User: The target is the molybdopterin synthase sulfur carrier subunit of Corynebacterium otitidis.

Target sequence: MAVVVRLYAGAREAAGAERVVIDHPPETLGGLVAELSRRGGATQAGTGIAEVLSRCSFLGDGRRLDEDAALGGVSTVDVMPPFAGG

Starting minibinder: PSLVEEVDKMDVDELIKLLKKLIKKVENKDAREMLKVLLRLLKKNPDDIDFVKPMIKQIIKQFFN

The predicted pose of the binder on its target:
Amino acid sequence: MAVVVRLYAGAREAAGAERVVIDHPPETLGGLVAELSRRGGATQAGTGIAEVLSRCSFLGDGRRLDEDAALGGVSTVDVMPPFAGG
Amino acid sequence: PSLVEEVDKMDVDELIKLLKKLIKKVENKDAREMLKVLLRLLKKNPDDIDFVKPMIKQIIKQFFN
């Protein structure tokens, strides 16, 4: 059961893709974030994907997800970056 | 008062209306898709309004002036 990860703005830049398909997603959002971080990548400013993702909000099929949220039954995860500091 | 300041005072129905307008006006694809995600979230879970407001404000600041 696959999950489609959609990434926007700084998160898209860091990942090098606007869309990532995970064929065998981890059980939780935290696991998914770790998997995305392991794939590597950085923004043009040099900020690594792990740091970028630590500042993002995550939505699963239009619902907010916490780190321990189960991904069972989730089809799409939207990665919503912050746009301004603070 | 700016649009960003007005967002803080809006209820769910007003925000949905605003989101639909912004989606039609915005040229940036990232911004448009994020606004669509926020619209779906707010319609599905109106109680998430306090999460949605800051996100809308940031998109307006970065992509609309």
């Amino acid at each position: 059961m696959a999950v489609v990860v959609r990434l926007y703005a700084g998160a898209r830049e860091a990942a090098g893709a606007e869309r990532v398909v995970i064929d065998h997603p981890p059980e939780t959002l935290g696991g998914l974030v770790a998997e995305l971080s392991r794939r590597g990548g950085a923004t043009q400013a040099g900020t690594g994907i792990a740091e970028v993702l630590s500042r993002c909000s995550f939505l699963g099929d239009g619902r907010r997800l916490d780190e321990d949220a189960a991904l069972g039954g989730v089809s799409t995860v939207d990665v919503m970056p912050p746009f301004a500091g603070g | 008062p700016s649009l960003v300041e007005e967002v803080d005072k809006m209820d769910v129905d007003e925000l949905i209306k605003l989101l639909k307008k912004l989606i039609k006006k915005v040229e940036n694809k990232d911004a448009r898709e994020m606004l669509k995600v926020l619209l779906r979230l707010l319609k599905k879970n109106p109680d998430d309004i306090d999460f949605v407001k800051p996100m809308i404000k940031q998109i307006i600041k970065q992509f609309f002036n």

Expert: All structures and binding outcomes here are computed by a prediction model, and none is measured in an assay.

User: The binder's L41 lies against the target's L59, G62 and R63. What does L41F do?

Expert: Predicted affinity is about the same, so the parent stays. The ring keeps those contacts and reaches the target's R64, but the binder's V37 loses L59, which may offset the gain.

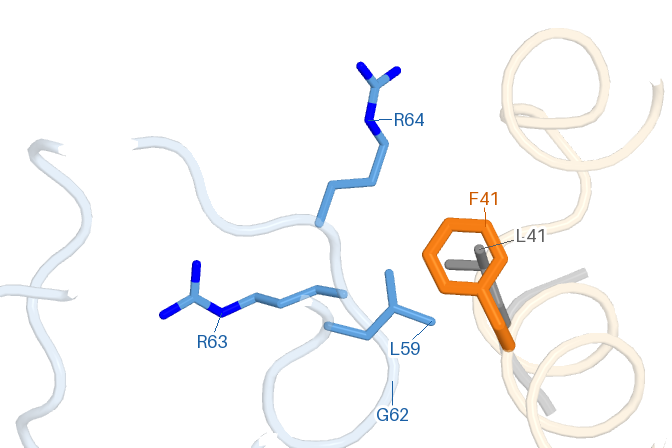
L41F beside the target's L59, G62, R63 and R64, with the old side chain gray, the new one orange and target residues blue. These views use one predicted model apiece and draw its polar contacts as dashes; the text goes by what most predictions agree on, which may be fewer bonds.

User: What about D30A with E33D? Both sit in helix 3 and touch the target's Y8. D30 also hydrogen-bonds to the A9 backbone and forms a salt bridge with R12, while E33 pairs with R6.

Expert: This mutant is predicted to weaken binding greatly, and the model cannot place it reliably. Removing one carboxylate and shortening the other's reach could undo both salt bridges, though the effects can't be separated.

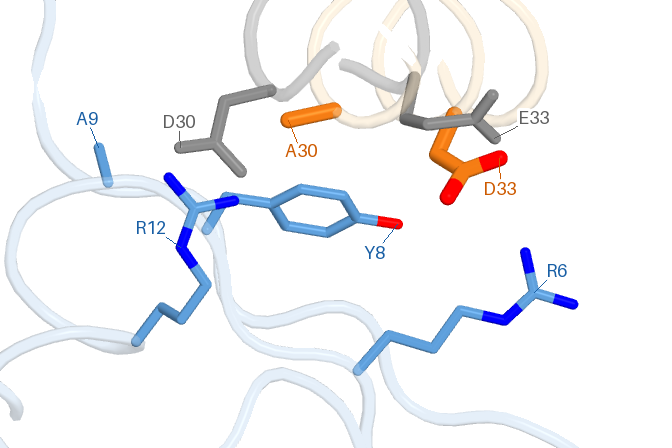
D30A and E33D with the target's R6, Y8, A9 and R12.

User: Further along helix 3, K44 hydrogen-bonds to the backbone of the target's D61. How does K44N fare?

Expert: It comes out ahead in the prediction and becomes the parent. N44 only grazes D61 and G62, but the binder's R40 now meets D61, and its L41 reaches R64. A shorter, uncharged side chain may let the helix settle against this arginine-bearing target loop.

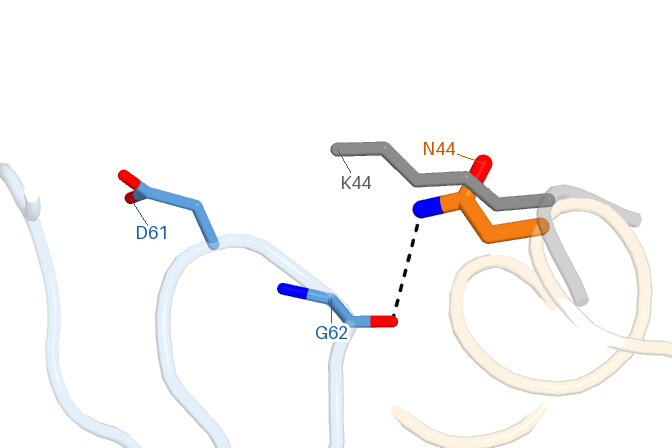
K44N near the target's D61 and G62.

User: In this parent, E33 touches just the target's Y8. And E33K?

Expert: Predicted affinity is lower, so E33 stays. K33 keeps Y8 and pairs with the target's E18, but the binder's K29 loses its own bridge to E18, and D30 loses Y8. The lysine seems to take over a partner rather than add one.

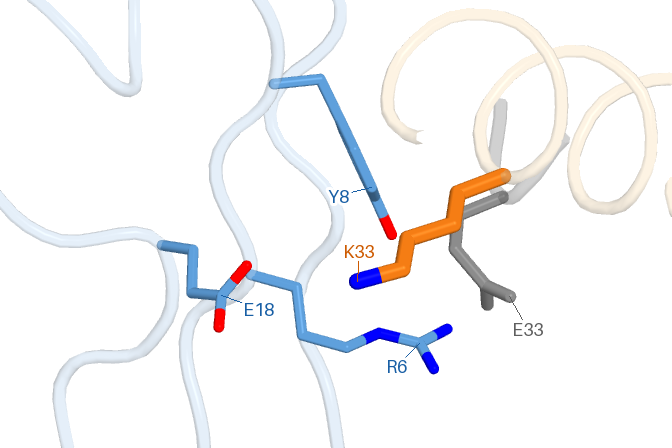
E33K with the target's R6, Y8 and E18.

User: Suppose D30N comes with D48E. D30 holds the target's Y8, A9 and R12, and the loop residue D48 forms a salt bridge with its R64.

Expert: The pair is expected to hurt and is dropped. E48 keeps its bridge, while N30 retains Y8 and A9 but loses R12. The binder's K29 also leaves E18, and M34 and I59 leave F83. The missing charge at 30 is the likelier cause.

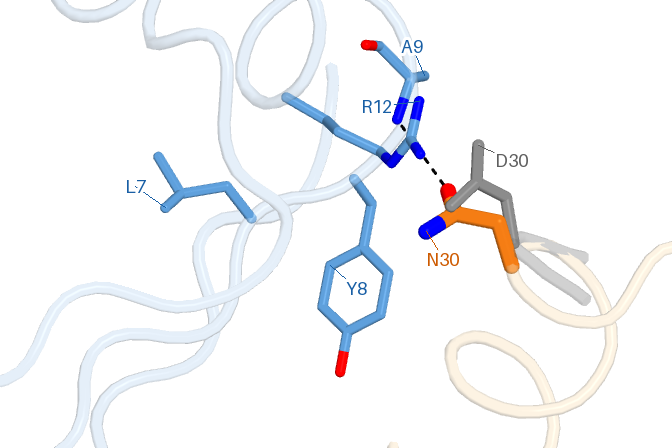
D30N with the target's L7, Y8, A9 and R12.

User: K29 pairs with the target's E18, and F51 in helix 4 rests on its S57 and R64. What happens with K29Q and F51D?

Expert: They come out behind in the prediction. Q29 has no lasting partner and D51 merely brushes R64, while the binder's M34 and V37 lose P81 and M80, respectively. Losing either the salt bridge or the ring's broad surface could be responsible.

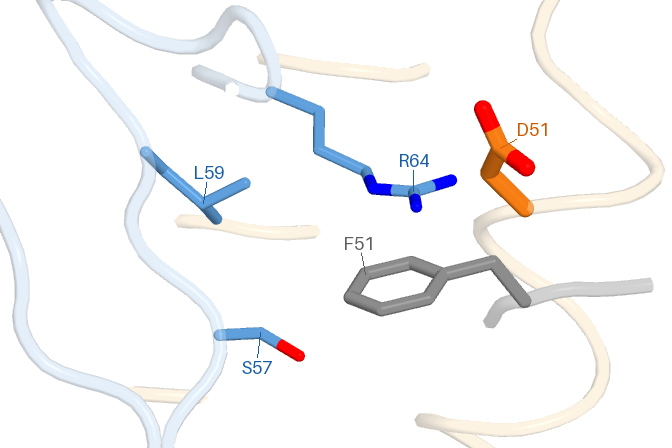
F51D with the target's S57, L59 and R64.

User: How about D30E and D48K, at the aspartates that pair with the target's R12 and R64?

Expert: Predicted affinity is far lower, with no dependable bound arrangement. Glutamate may be too long for the fit at A9 and R12, and lysine would bring positive charge toward R64. Either could do the damage.

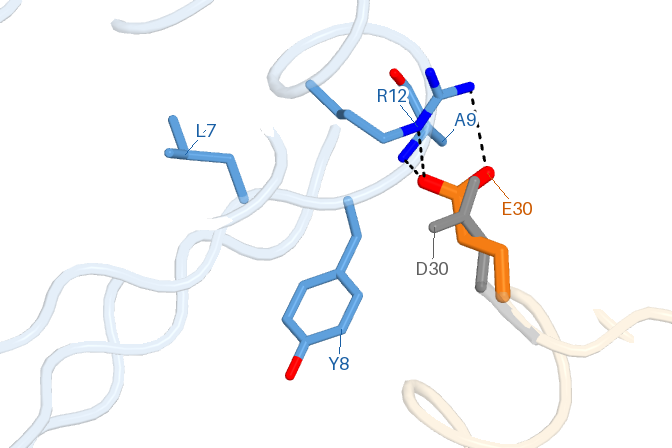
D30E with the target's L7, Y8, A9 and R12.

User: Now take D30N with M34A. Besides D30's links to Y8, A9 and R12, this involves M34's contacts with the target's Y8, M80, P81 and F83.

Expert: This is expected to hurt a great deal. N30 again lacks R12, K29 loses E18, and A34 reaches only Y8 and F83. The fall exceeds that of the earlier D30N mutant, suggesting that methionine's filling of this hydrophobic patch matters.

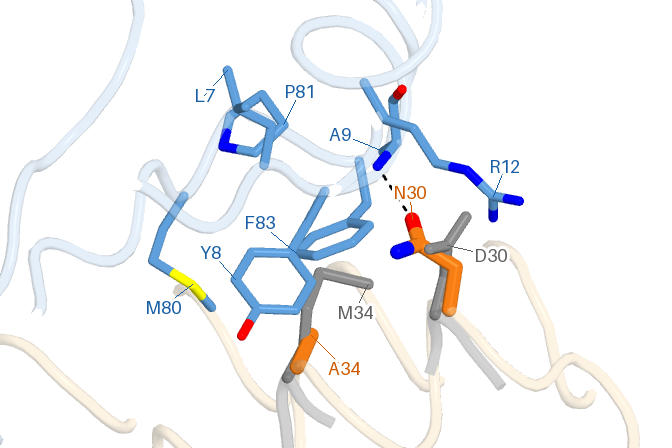
D30N and M34A with the target's L7, Y8, A9, R12, M80, P81 and F83.

User: L41 touches the target's L59, R63 and R64, and F51 its S57 and R64. What of L41Y with F51N?

Expert: The mutant is predicted to weaken binding, and the parent stands. Y41 meets only G62, N51 has no stable contact, and the binder's R40 leaves D61 and G62. Since phenylalanine was tolerated at 41, the added hydroxyl or the lost ring at 51 is more suspect than bulk.

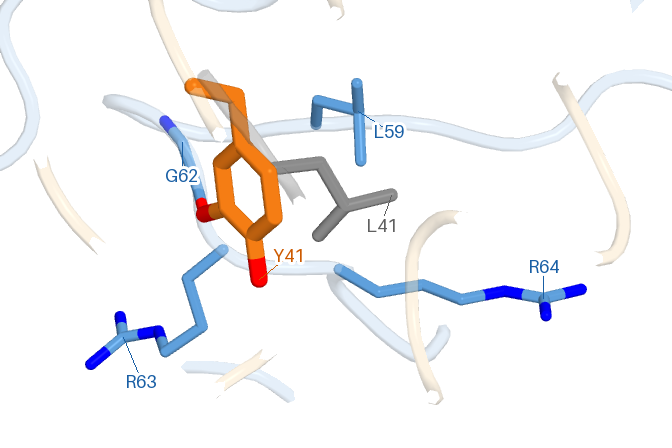
L41Y with the target's L59, G62, R63 and R64.

User: Neither E5 in helix 1 nor P54 in helix 4 consistently touches the target. What do E5R and P54K do?

Expert: They are predicted to strengthen binding, and both enter the parent. Neither new residue engages the target, though the binder's Q62 gains F83. Replacing proline might steady helix 4, but the contacts don't establish a cause.

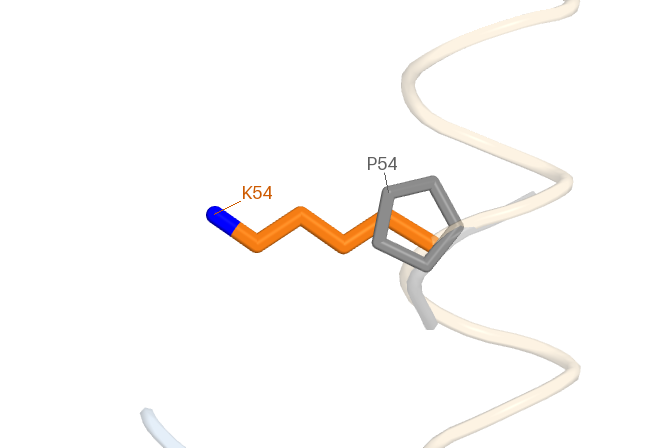
P54K, with no target residue near enough to draw.

User: Next is L19V with K61R. L19 in helix 2 is off the interface, while the binder's K61 touches the target's G86 and hydrogen-bonds to its backbone.

Expert: Predicted affinity drops, so neither is kept. V19 stays off the target and R61 only skims G85. The binder's D48 loses its R64 bridge, and M55 loses M80. Arginine may fit the target's tail poorly, or valine may disturb the binder's fold.

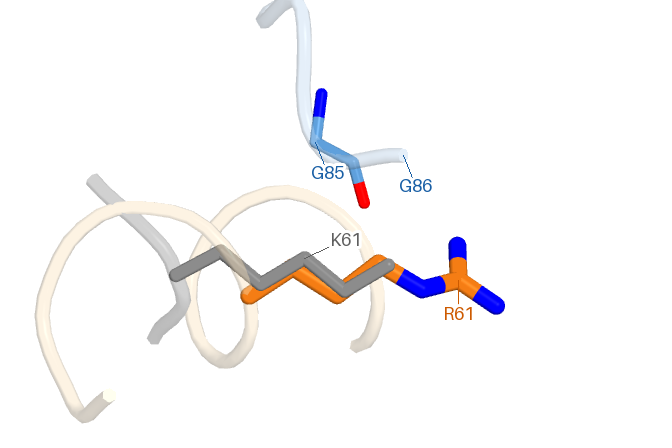
K61R near the target's G85 and G86.

User: And P1N with N45D? P1 has no regular target contact, and the loop residue N45 lightly touches the target's G62 and R63.

Expert: This pair is expected to help and becomes the parent. N1 remains free and D45 only brushes R63, but neighboring N44 now lies against R63, hydrogen-bonds to it through its own backbone, and bonds to G62's backbone. Negative charge may draw the loops together, though N45D isn't tested alone.

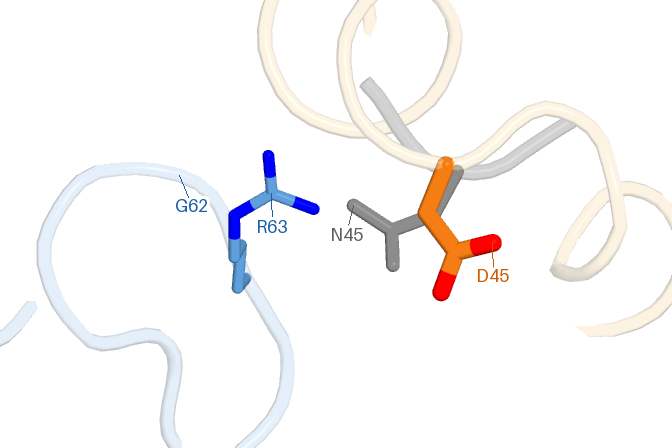
N45D near the target's G62 and R63.

User: K9 in helix 1 and E27 in a loop both lack persistent target contacts. What about K9G and E27K?

Expert: Predicted binding is essentially unchanged, and the parent is retained. The replacements also stay clear of the target, which probably explains it.

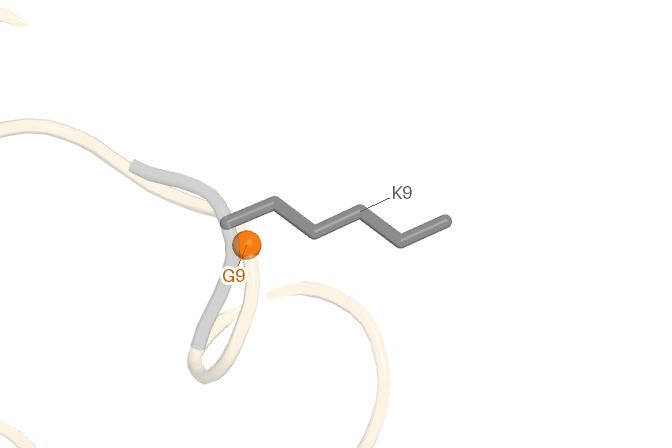
K9G, with no target residue within drawing range.

User: L38 touches the target's M80, and N44 hydrogen-bonds with its G62 and R63. How do L38F and N44Y compare?

Expert: They come out far behind in the prediction. F38 keeps M80, but Y44 loses hold of the target, and the binder's R40 loses D61 and G62. Tyrosine is plausibly too large for this close approach, although F38 may contribute.

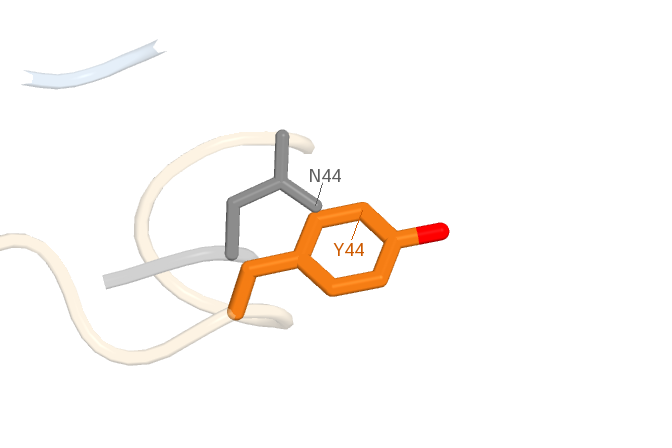
N44Y, with the old binder overlaid on the new pose and no target residue close enough to draw.

User: In helix 4, F51 contacts the target's S57 and R64, and F63 its F83. What follows from F51M and F63Q?

Expert: Predicted affinity is lower, so both phenylalanines stay. M51 keeps its partners and adds L59, and Q63 still meets F83, though the binder's L41 loses R64. The contacts don't explain the decline well; flat rings may simply fit better.

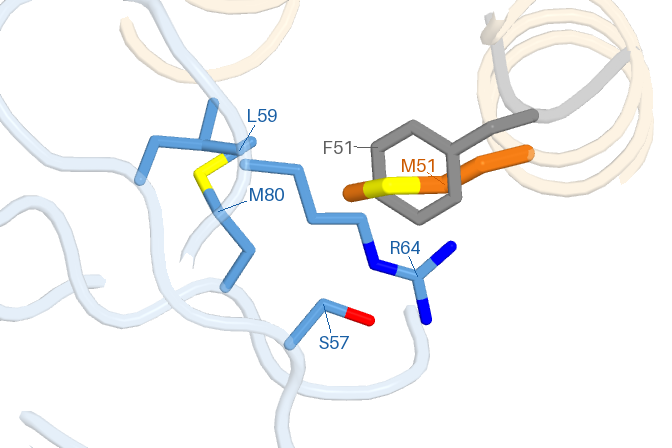
F51M with the target's S57, L59, R64 and M80.

User: D45 grazes the target's R63, and M55 lies on its M80 and F83. What about D45Q with M55E?

Expert: Together they are predicted to weaken binding. Q45 touches R63 and bonds to R64's backbone, but N44 loses R63 and D48 loses its salt bridge. E55 only skirts M80, P81 and F83, where a charge is probably unwelcome. Both changes are dropped.

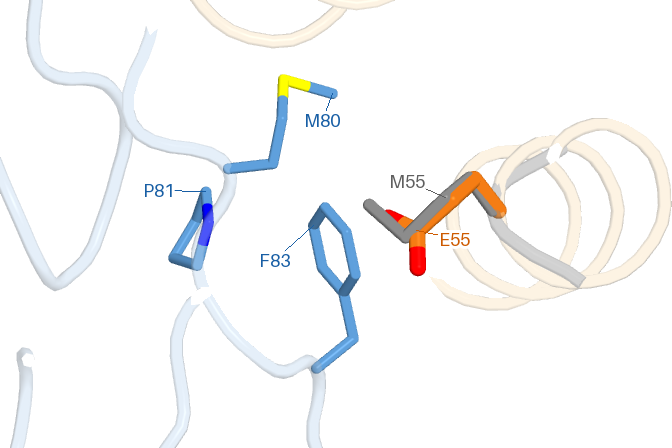
M55E with the target's M80, P81 and F83.

User: Consider D30P and I59L. D30 engages the target's Y8, A9 and R12, and the binder's I59 touches F83.

Expert: These are expected to hurt and aren't kept. P30 has just a faint contact with Y8, and the binder's L59 slips off F83. Proline can supply neither aspartate's charge nor its hydrogen bond, a likely part of the loss.

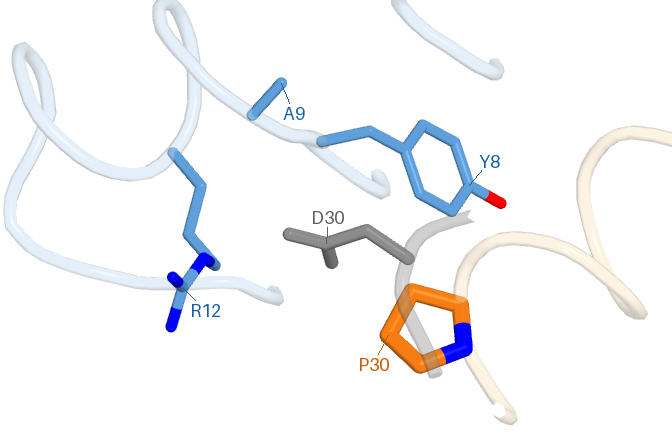
D30P with the target's Y8, A9 and R12.

User: D48 lies against the target's R64 in a salt bridge. What does D48E do alone?

Expert: The prediction is about level, and D48 stays. Glutamate keeps the same contacts, so either length appears to work. That also points to D30N as the cost in their earlier pairing.

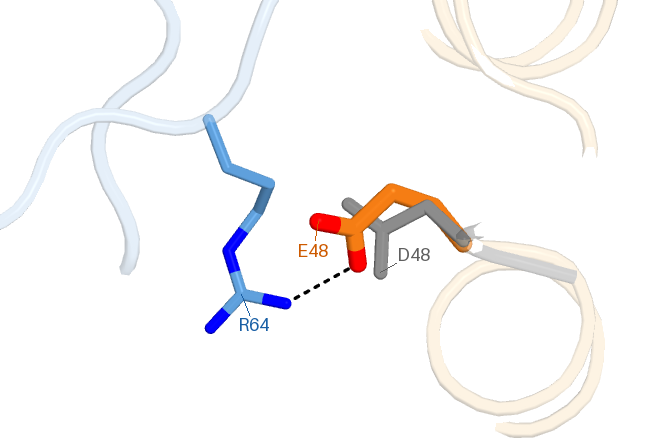
D48E beside the target's R64.

User: Which design is best overall, and what does this target want?

Expert: The best carries P1N, E5R, K44N, N45D and P54K. Its predicted affinity is far higher than at the start, and its interface is modelled with confidence.

Final sequence: NSLVREVDKMDVDELIKLLKKLIKKVENKDAREMLKVLLRLLKNDPDDIDFVKKMIKQIIKQFFN

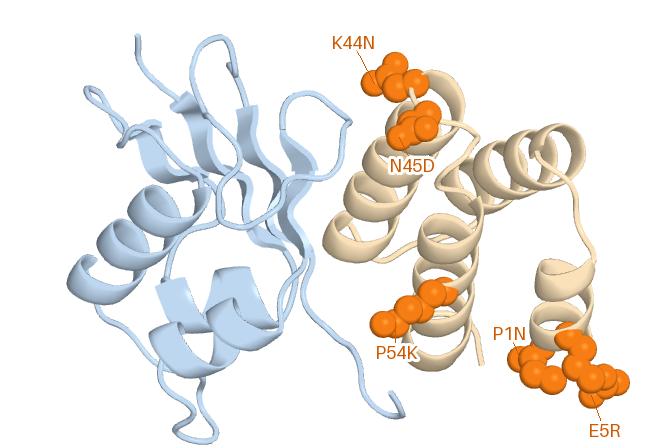
The final complex, with the target pale blue, the binder pale orange and side chains that differ from the start as orange spheres.

The predictions favor a hydrophobic center: the binder's M34, V37, L38, M55, I59 and F63 covering the target's Y8, M80, P81 and F83. Beside it, they favor leucine or phenylalanine at 41 against the target's L59, and phenylalanine at 51 against S57 and R64.

At one edge, they favor the binder's D30 meeting A9 and R12, with K29 paired to E18. At the other, they favor a compact N44 against the target's G62 and R63, D45 nearby, and either acid at 48 for R64.

They disfavor lysine at 33. Mutants that replace D30, shrink M34, put tyrosine at 44 or lysine at 48, or make 51, 55 or 63 polar also fall behind in the predictions, though each carries two changes, leaving individual blame uncertain.